The target is the bacterial ribonuclease VapC: MRFLDTNVILRYLTRDDETKAEACYRLFQQVQQGAEELVTCEAIVTEVVYVLSSQRAPYRLSHEEIRARLVPILTLRGLRLPQKRVYIRALDLYASSPFLDFEDALAVAHMERQGVSEIVSYDRDFDLLADVQRVEP

The starting design is a 69-residue minibinder: QKLKKAEEMKKNGSSAKVNLEGFKKLAKSYEESKEGDYIFIEFKLKSGKSVLAVKDLNTGKVYMQKLKN

Predicted structure:
């Protein structure tokens, strides 16, 4: 079992280096076939989304484009990601809510899993969500 | 054209669970129209970016899309 880092995901999804992208493709094929096991974490998923969406990066993918590209990687058979269902749900929220950044989508996904409807926050973007109640301290 | 846009958004996107009244309060401006069984609301955010909300009156579902400026 090996750890999957941000840049491997990015080379695969963007193909900005064809040789590296092909190597990443072969790796992910082995992961899907059960010949390789990888593990990653929330920080890596969050960084990938940040880079793909960044105004200053050449990619500038829409939220829906990011979801469409990232979910197949997160659901690879041999990829371990603790609380994987939370990240899949967060990507769904992110894709349906173009005004919402991914960190806020993650917070809402965690709230949903825990049955929590109130958030203590100064971020008024939470007022735009139907199922979330924002309160200030 | 609006109806074609609405059907495209339903086909290609997931419905959003959003507070449209919250959008109306926080947006710089918005334009609302009704066509067929849809309500179209174009929000101009204080950042200068635009978001289109399409509400399907038959299902109550809302679909959101960022518009290019």
């Amino acid at each position: 079992m090996r750890f999957l880092d941000t840049n491997v995901i990015l080379r695969y999804l963007t193909r900005d280096d064809e040789t590296k992208a092909e190597a990443c493709y072969r790796l992910f094929q082995q992961v899907q076939q059960g010949a390789e096991e990888l593990v990653t974490c929330e920080a890596i998923v969050t960084e990938v989304v940040y880079v793909l969406s960044s105004q200053r990066a050449p990619y500038r993918l829409s939220h829906e484009e990011i979801r469409a590209r990232l979910v197949p990687i997160l659901t690879l058979r041999g990829l371990r990601l603790p609380q994987k269902r939370v990240y899949i749900r967060a990507l769904d929220l992110y894709a349906s809510s173009p005004f919402l950044d991914f960190e806020d989508a993650l917070a809402v996904a965690h709230m949903e899993r825990q049955g929590v409807s109130e958030i203590v926050s100064y971020d008024r973007d939470f007022d735009l969500l139907a199922d979330v109640q924002r309160v200030e301290p | 054209q609006k109806l074609k846009k609405a059907e495209e958004m339903k086909k290609n996107g997931s419905s959003a669970k959003v507070n449209l009244e919250g959008f109306k309060k926080l947006a710089k401006s918005y334009e609302e129209s009704k066509e067929g069984d849809y309500i179209f609301i174009e929000f101009k955010l204080k950042s200068g970016k635009s978001v289109l909300a399409v509400k399907d009156l038959n299902t109550g579902k809302v679909y959101m899309q960022k518009l290019k400026n």

Nothing here is measured in a lab: every structure and every effect on binding is a computed prediction.

## Design 1: Met64

The first mutation puts valine in place of Met64, on the binder's fourth strand. The starting design cannot be placed reliably on the target, so methionine has no contacts to describe.

Swapping in valine is predicted to make a stronger binder, and this design becomes the template, the best so far and the base for further mutations. Val64 rests against the target's Pro98 and Phe99. Short, branched and comfortable in a strand, valine probably fits this nonpolar loop better than long, flexible methionine.

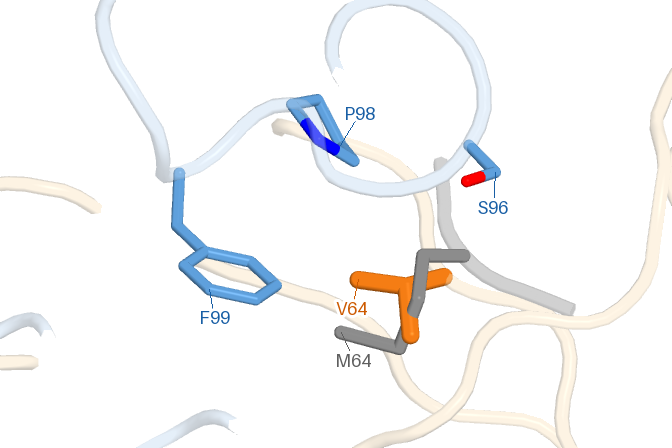
Valine (orange) in place of the binder's Met64 (gray), with the target's Ser96, Pro98 and Phe99 in blue. Only one of the repeated predictions is pictured each time, with dashes for its possible hydrogen bonds; a bond that most other predictions lack is treated as absent in the text.

## Design 2: Ala16

Next comes histidine in place of Ala16, a binder loop residue that touches the target's Ser96.

The predicted effect on binding, judged against the template, is a large reduction. The binder no longer has a dependable position on the target. A plausible reason is that a space suited to a methyl group cannot take an imidazole ring. Ala16 stays.

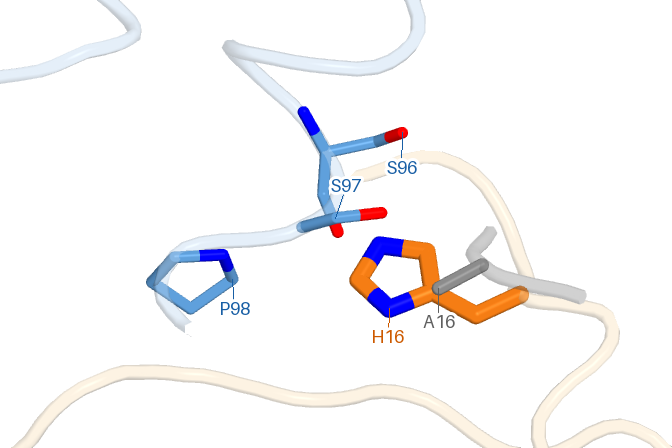
Histidine in place of Ala16, beside the target's Ser96, Ser97 and Pro98.

## Design 3: Lys17, Phe23, Leu26 and Val64

This design has arginine in place of Lys17, glutamine in place of Phe23, histidine in place of Leu26 and alanine in place of Val64. In the template, Lys17 shares a backbone hydrogen bond with the target's Ala130. Phe23 touches the target's Phe99 and Leu128, Leu26 its Arg124 and Leu128, and Val64 its Pro98 and Phe99.

This form is predicted to grip far less tightly and is dropped. No clear binding arrangement emerges. Shrinking one nonpolar side chain and making two others polar probably strips away too much packing, though no single mutation can be blamed.

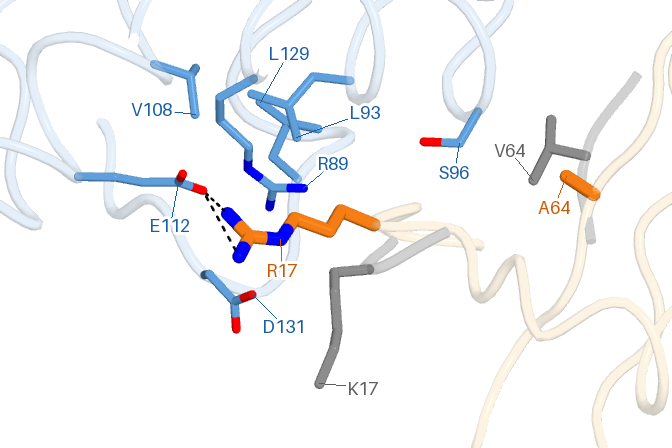
Arginine in place of Lys17 and alanine in place of Val64, with target residues including Leu93, Ser96, Glu112 and Asp131.

## Design 4: Asn19

Here the binder has isoleucine in place of Asn19. This loop asparagine hydrogen-bonds to the backbone of the target's Asp127, and meets the target's Leu128 through both packing and a backbone-to-backbone hydrogen bond.

Swapping in isoleucine is expected to leave a weaker binder, so Asn19 stays. The binder's placement becomes uncertain. Isoleucine's side chain cannot hydrogen-bond, and its branching near the backbone may also disturb the loop's shape.

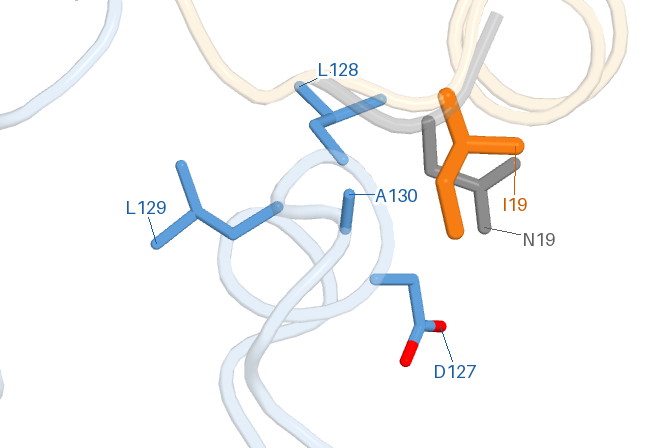
Isoleucine in place of Asn19, along the target's Asp127 to Ala130.

## Design 5: Leu26

The mutation is glutamine in place of Leu26, which sits on the binder's second helix against the target's Arg124 and Leu128.

The computed effect on binding is an improvement, and Gln26 joins the template. It keeps both contacts and adds a hydrogen bond to the backbone of the target's Arg124. Glutamine seems to do two jobs, packing with its methylene groups while its amide finds a polar partner.

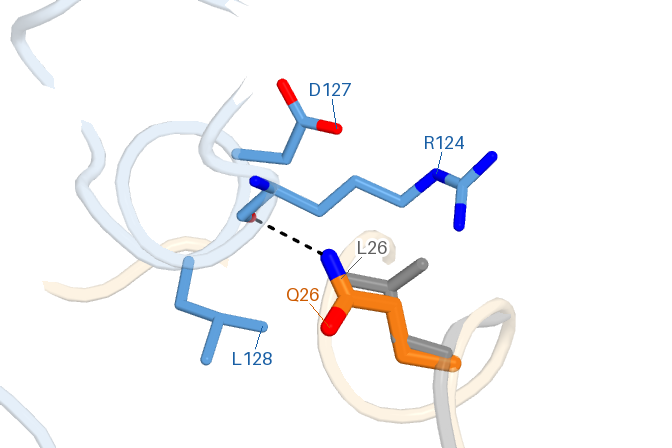
Glutamine in place of Leu26, with the target's Arg124, Asp127 and Leu128.

## Design 6: Lys17

This design puts tryptophan in place of Lys17, the loop residue whose backbone pairs with that of the target's Ala130.

The tryptophan form is predicted to hold the target far less tightly, and Lys17 stays. No trustworthy complex emerges. The old contact does not explain this, since tryptophan has the same backbone, but the bulky indole may keep the loop from seating.

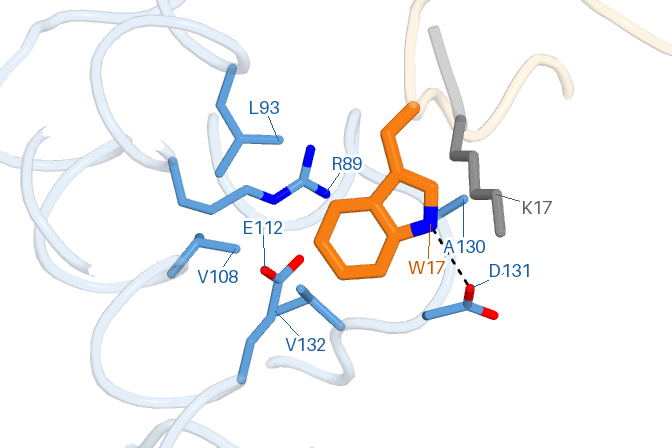
Tryptophan in place of Lys17, with target residues including Arg89, Leu93, Ala130 and Asp131.

## Design 7: Lys49

Now the binder's third strand carries phenylalanine in place of Lys49, which has no consistent contact with the target at this stage.

Swapping in phenylalanine is predicted to leave about as good a binder, so the template keeps lysine. Phe49 lies against the target's Phe99, and the binder's Lys17 gains a salt bridge to the target's Asp131. Extra contacts in a model do not necessarily make a better design.

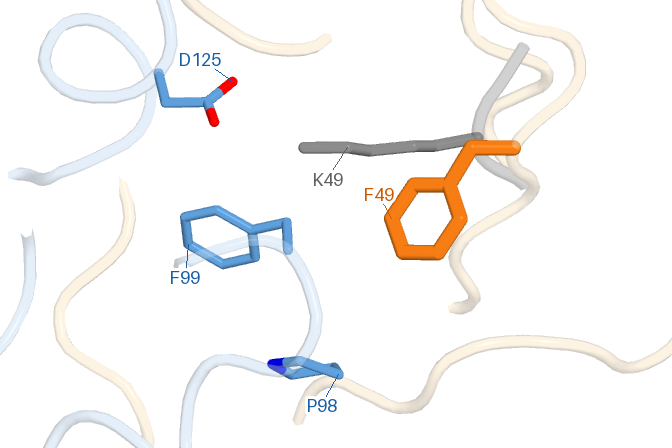
Phenylalanine in place of Lys49, near the target's Pro98, Phe99 and Asp125.

## Design 8: Phe23

Tyrosine in place of Phe23 adds a hydroxyl to a ring on the second helix that touches the target's Phe99 and Leu128.

Judged against the template, the predicted effect is a reduction in binding, and Phe23 stays. Tyr23 still meets Leu128, but both it and the binder's Val18 lose touch with Phe99. The binder's Lys17 now contacts the target's Leu93 and forms a salt bridge with its Glu112, while nearing its like-charged Arg89. The hydroxyl is probably costly to bury and shifts the interface.

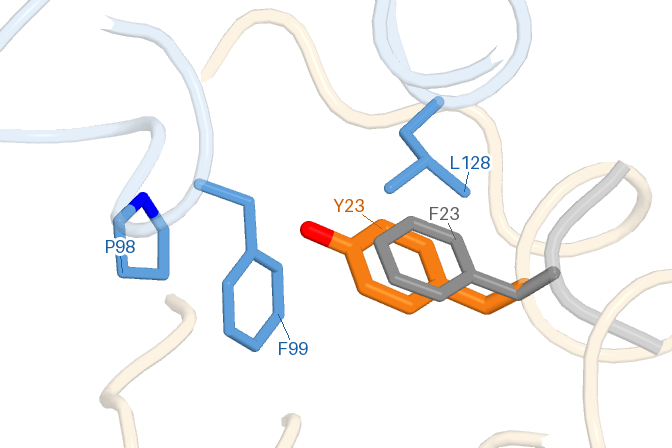
Tyrosine in place of Phe23, with the target's Pro98, Phe99 and Leu128.

## Design 9: Lys17, Asn19, Gln26 and Lys66

This design combines asparagine in place of Lys17, threonine in place of Asn19, methionine in place of Gln26 and leucine in place of Lys66. The first three original residues hydrogen-bond to the target's backbone between Arg124 and Ala130, while Lys66 touches the target's Pro98.

This form is predicted to grip less tightly and is set aside. Asn17 and Thr19 keep their backbone pairing, the former adding a hydrogen bond to the target's Asp131 and the latter touching its Ala130. Met26 and Leu66 pack as their predecessors do. However, position 19 stops packing against the target's Leu128, and the bonds to the backbone of its Asp127 and Arg124 disappear. These losses may outweigh the gains, though the mutations cannot be judged separately.

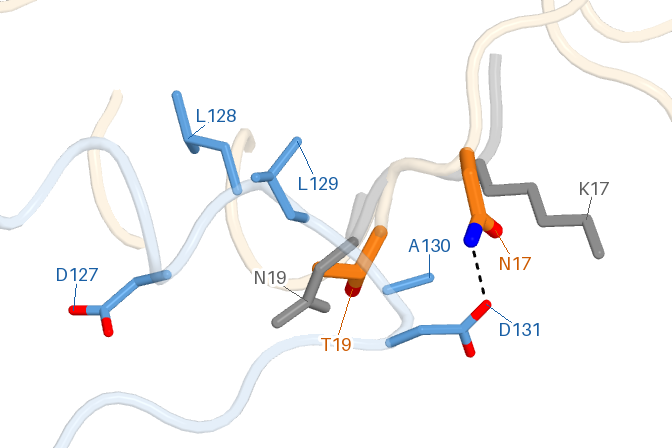
Threonine in place of Asn19 and asparagine in place of Lys17, along the target's Asp127 to Asp131.

## Design 10: Asn19

Here phenylalanine stands in place of Asn19, the loop residue bonded to the backbone of the target's Asp127 and Leu128.

Swapping in phenylalanine is expected to leave a much weaker binder, so the template is unchanged. The binder finds no settled position. As with isoleucine, the amide is lost, and the larger ring may also crowd the neighboring backbones.

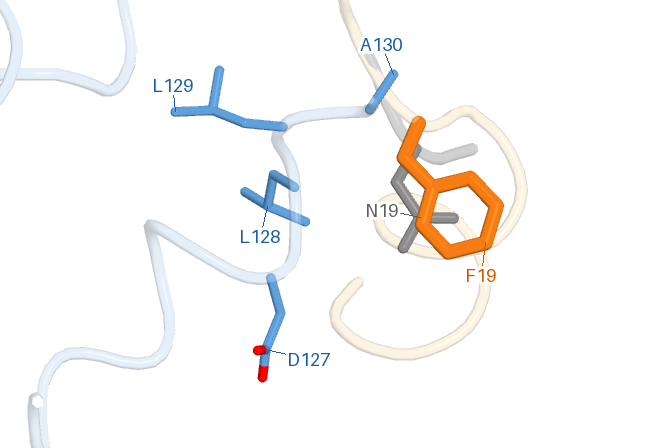
Phenylalanine in place of Asn19, beside the target's Asp127 to Ala130.

## Design 11: Ala16, Val18, Asn19 and Val64

The mutations are serine in place of Ala16, aspartate in place of Val18, valine in place of Asn19 and phenylalanine in place of Val64. In the template, Ala16 touches the target's Ser96, Val18 its Phe99, Asn19 its Asp127 and Leu128, and Val64 its Pro98 and Phe99.

The computed effect on binding is a large reduction, and none is kept. The complex is too uncertain to yield contacts. A charge beside Phe99, a lost amide and added bulk could each contribute.

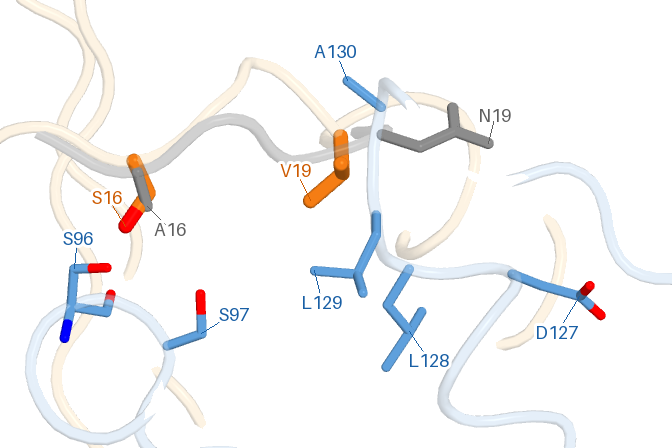
Valine in place of Asn19 and serine in place of Ala16, laid onto the template's pose, with the target's Ser96, Ser97 and Asp127 to Ala130.

## Design 12: Lys66

This design has asparagine in place of Lys66, which leans on the target's Pro98 from the binder's fourth strand.

The asparagine form is predicted to grip far more tightly and becomes the template. Asn66 still touches Pro98 and now hydrogen-bonds to its backbone. Proline offers only a carbonyl for such a bond, and a short amide can probably donate to it with less loss of freedom than a long lysine.

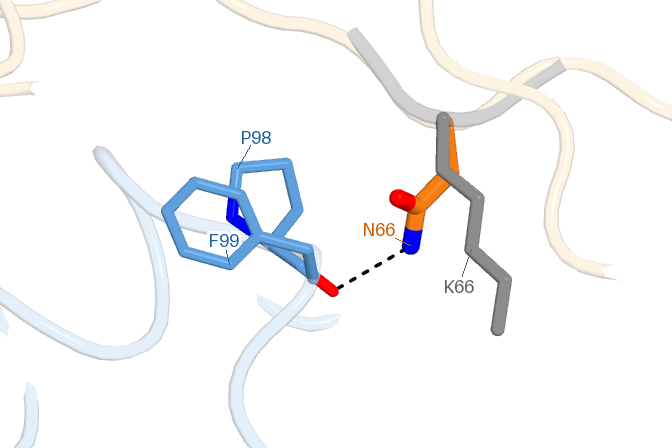
Asparagine in place of Lys66, with the target's Pro98 and Phe99.

## Design 13: Val18

Next is serine in place of Val18, a binder loop residue in contact with the target's Phe99.

Swapping in serine is predicted to leave a much weaker binder, and Val18 stays. The binder can no longer be placed with confidence. Small, polar serine probably cannot cover the aromatic ring as valine's methyl groups do.

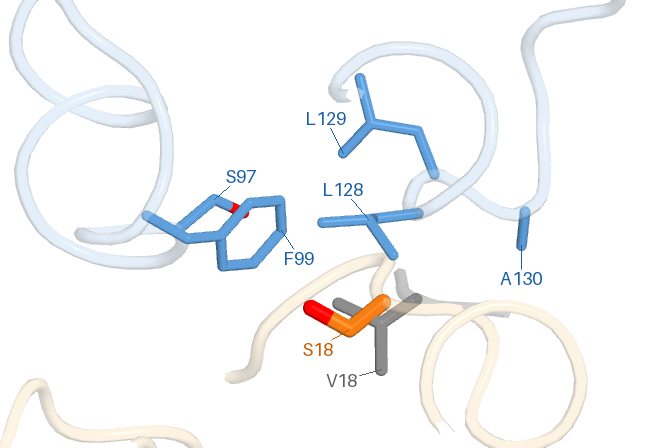
Serine in place of Val18, laid onto the template's pose, with target residues including Phe99 and Leu128.

## Design 14: Gly22, Val51, Val64 and Lys68

This design brings asparagine in place of Gly22, isoleucine in place of Val51, leucine in place of Val64 and arginine in place of Lys68. Gly22, on the second helix, only grazes the target's Asp127 and Leu128, and Val51, on the third strand, just reaches its Phe99. Val64 touches the target's Pro98 and Phe99, while the loop residue Lys68 has no regular partner.

The predicted effect on binding is an improvement, and all four enter the template. Asn22 lies against Asp127 and bonds to its backbone, Ile51 packs against Phe99, Leu64 keeps valine's partners, and Arg68 bonds to the backbone of the target's Arg60. Elsewhere in the binder, Val18 reaches Leu128 and Lys49 reaches Phe99, while Asn19 gives up its Asp127 bond and Leu128 packing. Fuller coverage of Phe99 and the new hydrogen bonds probably help, but the credit belongs to the set.

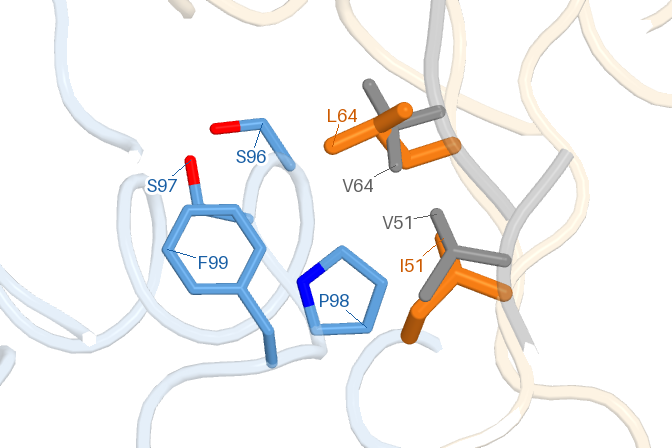
Leucine in place of Val64 and isoleucine in place of Val51, with the target's Ser96 to Phe99.

## Design 15: Leu45

The mutation is alanine in place of Leu45, on the binder's second strand, where leucine only brushes the target's Leu128.

The alanine form is predicted to grip less tightly, so Leu45 stays. Ala45 makes no lasting contact with the target. The binder's Ala16 gains a contact with the target's Ser96, but Lys49 loses its packing against the target's Phe99, a hydrogen bond to that residue's backbone and a salt bridge to the target's Asp125. Leu45 may matter mainly by supporting its neighbors.

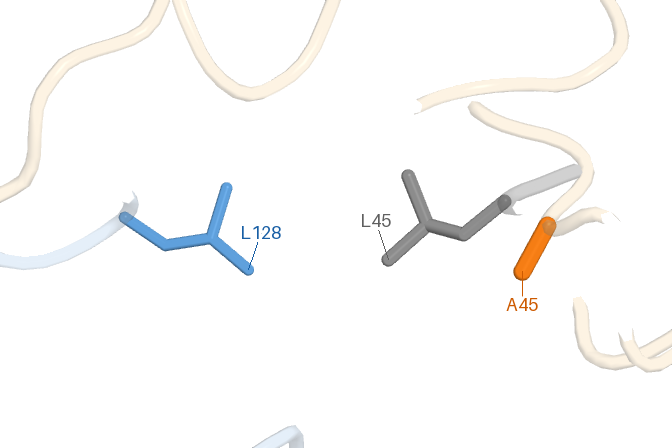
Alanine in place of Leu45, near the target's Leu128.

## Design 16: Lys17

Here the loop has proline in place of Lys17, whose contact is still the backbone bond to the target's Ala130.

Swapping in proline is expected to leave a weaker binder, and it is not kept. Pro17 retains that bond and touches the target's Leu93, while the binder's Ala16 meets the target's Ser96 and Gln26 bonds to the target's Asp127. Yet the binder's Lys49 again loses its hold on the target's Phe99 and Asp125. A stiffer loop may tilt the binder at that lysine's expense.

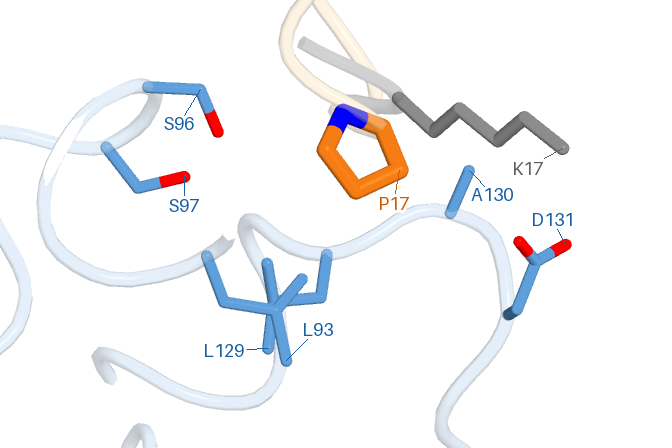
Proline in place of Lys17, with target residues including Leu93, Ser96 and Ala130.

## Design 17: Val18

This design puts aspartate in place of Val18, which now touches the target's Phe99 and Leu128.

Judged against the template, the predicted effect is a large reduction in binding, and valine stays. Asp18 has no stable contact with the target. The binder's Lys17 and Asn19 lose their backbone pairing, and Lys49 stops packing against the target's Phe99. New contacts from the binder's Ser14, Lys17 and Asn19 to the target's Ser96, Asp131 and Leu128, respectively, do not compensate. Together with the serine result, this suggests that position 18 needs a nonpolar side chain.

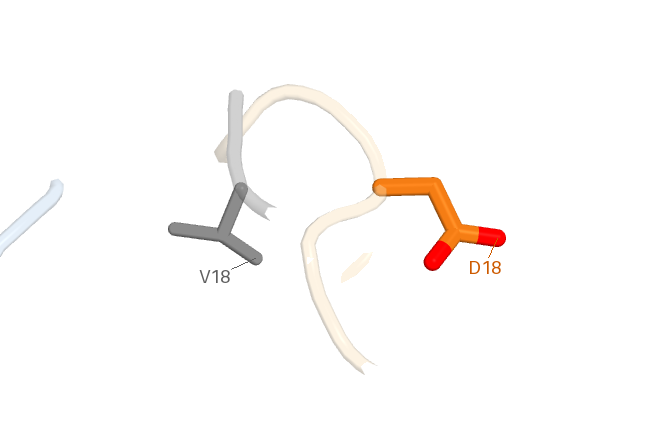
Aspartate in place of Val18, with the template laid onto the new pose and no target residue near enough to draw.

## The resulting binder

The best overall is design 14: QKLKKAEEMKKNGSSAKVNLENFKKQAKSYEESKEGDYIFIEFKLKSGKSILAVKDLNTGKVYLQNLRN

It carries Asn22, Gln26, Ile51, Leu64, Asn66 and Arg68. Its interface is modelled with confidence, and it is predicted to bind far better than the starting design.

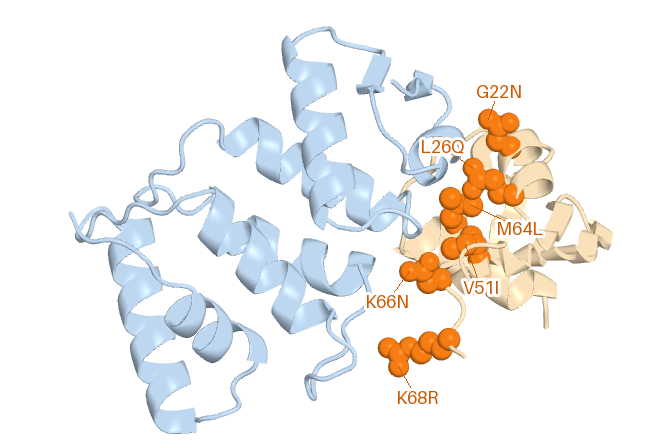
The final complex, with the target pale blue, the binder pale orange and the side chains that differ from the start as orange spheres.

## What VapC wants from a binder

The predictions favor a nonpolar center over the target's Pro98, Phe99 and Leu128. The binder supplies it with valine at 18, phenylalanine at 23 and branched aliphatic side chains at 51 and 64, apparently supported by Leu45.

Around that center, they favor hydrogen bonds to the target's backbone. The clearest cases are the amides of Asn66, which reaches the target's Pro98, and Gln26, which reaches its Arg124. The binder's Asn22 and Arg68 fit the pattern, though they are tested only within a group. Its loop pairs backbones with the target through Lys17 and Asn19, and its Lys49 links the target's Phe99 and Asp125.

The predictions argue against polar side chains at binder position 18, a hydroxyl on the ring at 23, bulky rings at 16, 17 or 19, proline at 17, isoleucine at 19 and trimming Leu45. They most clearly reward mutations that keep the existing packing while adding a hydrogen bond to the target's backbone.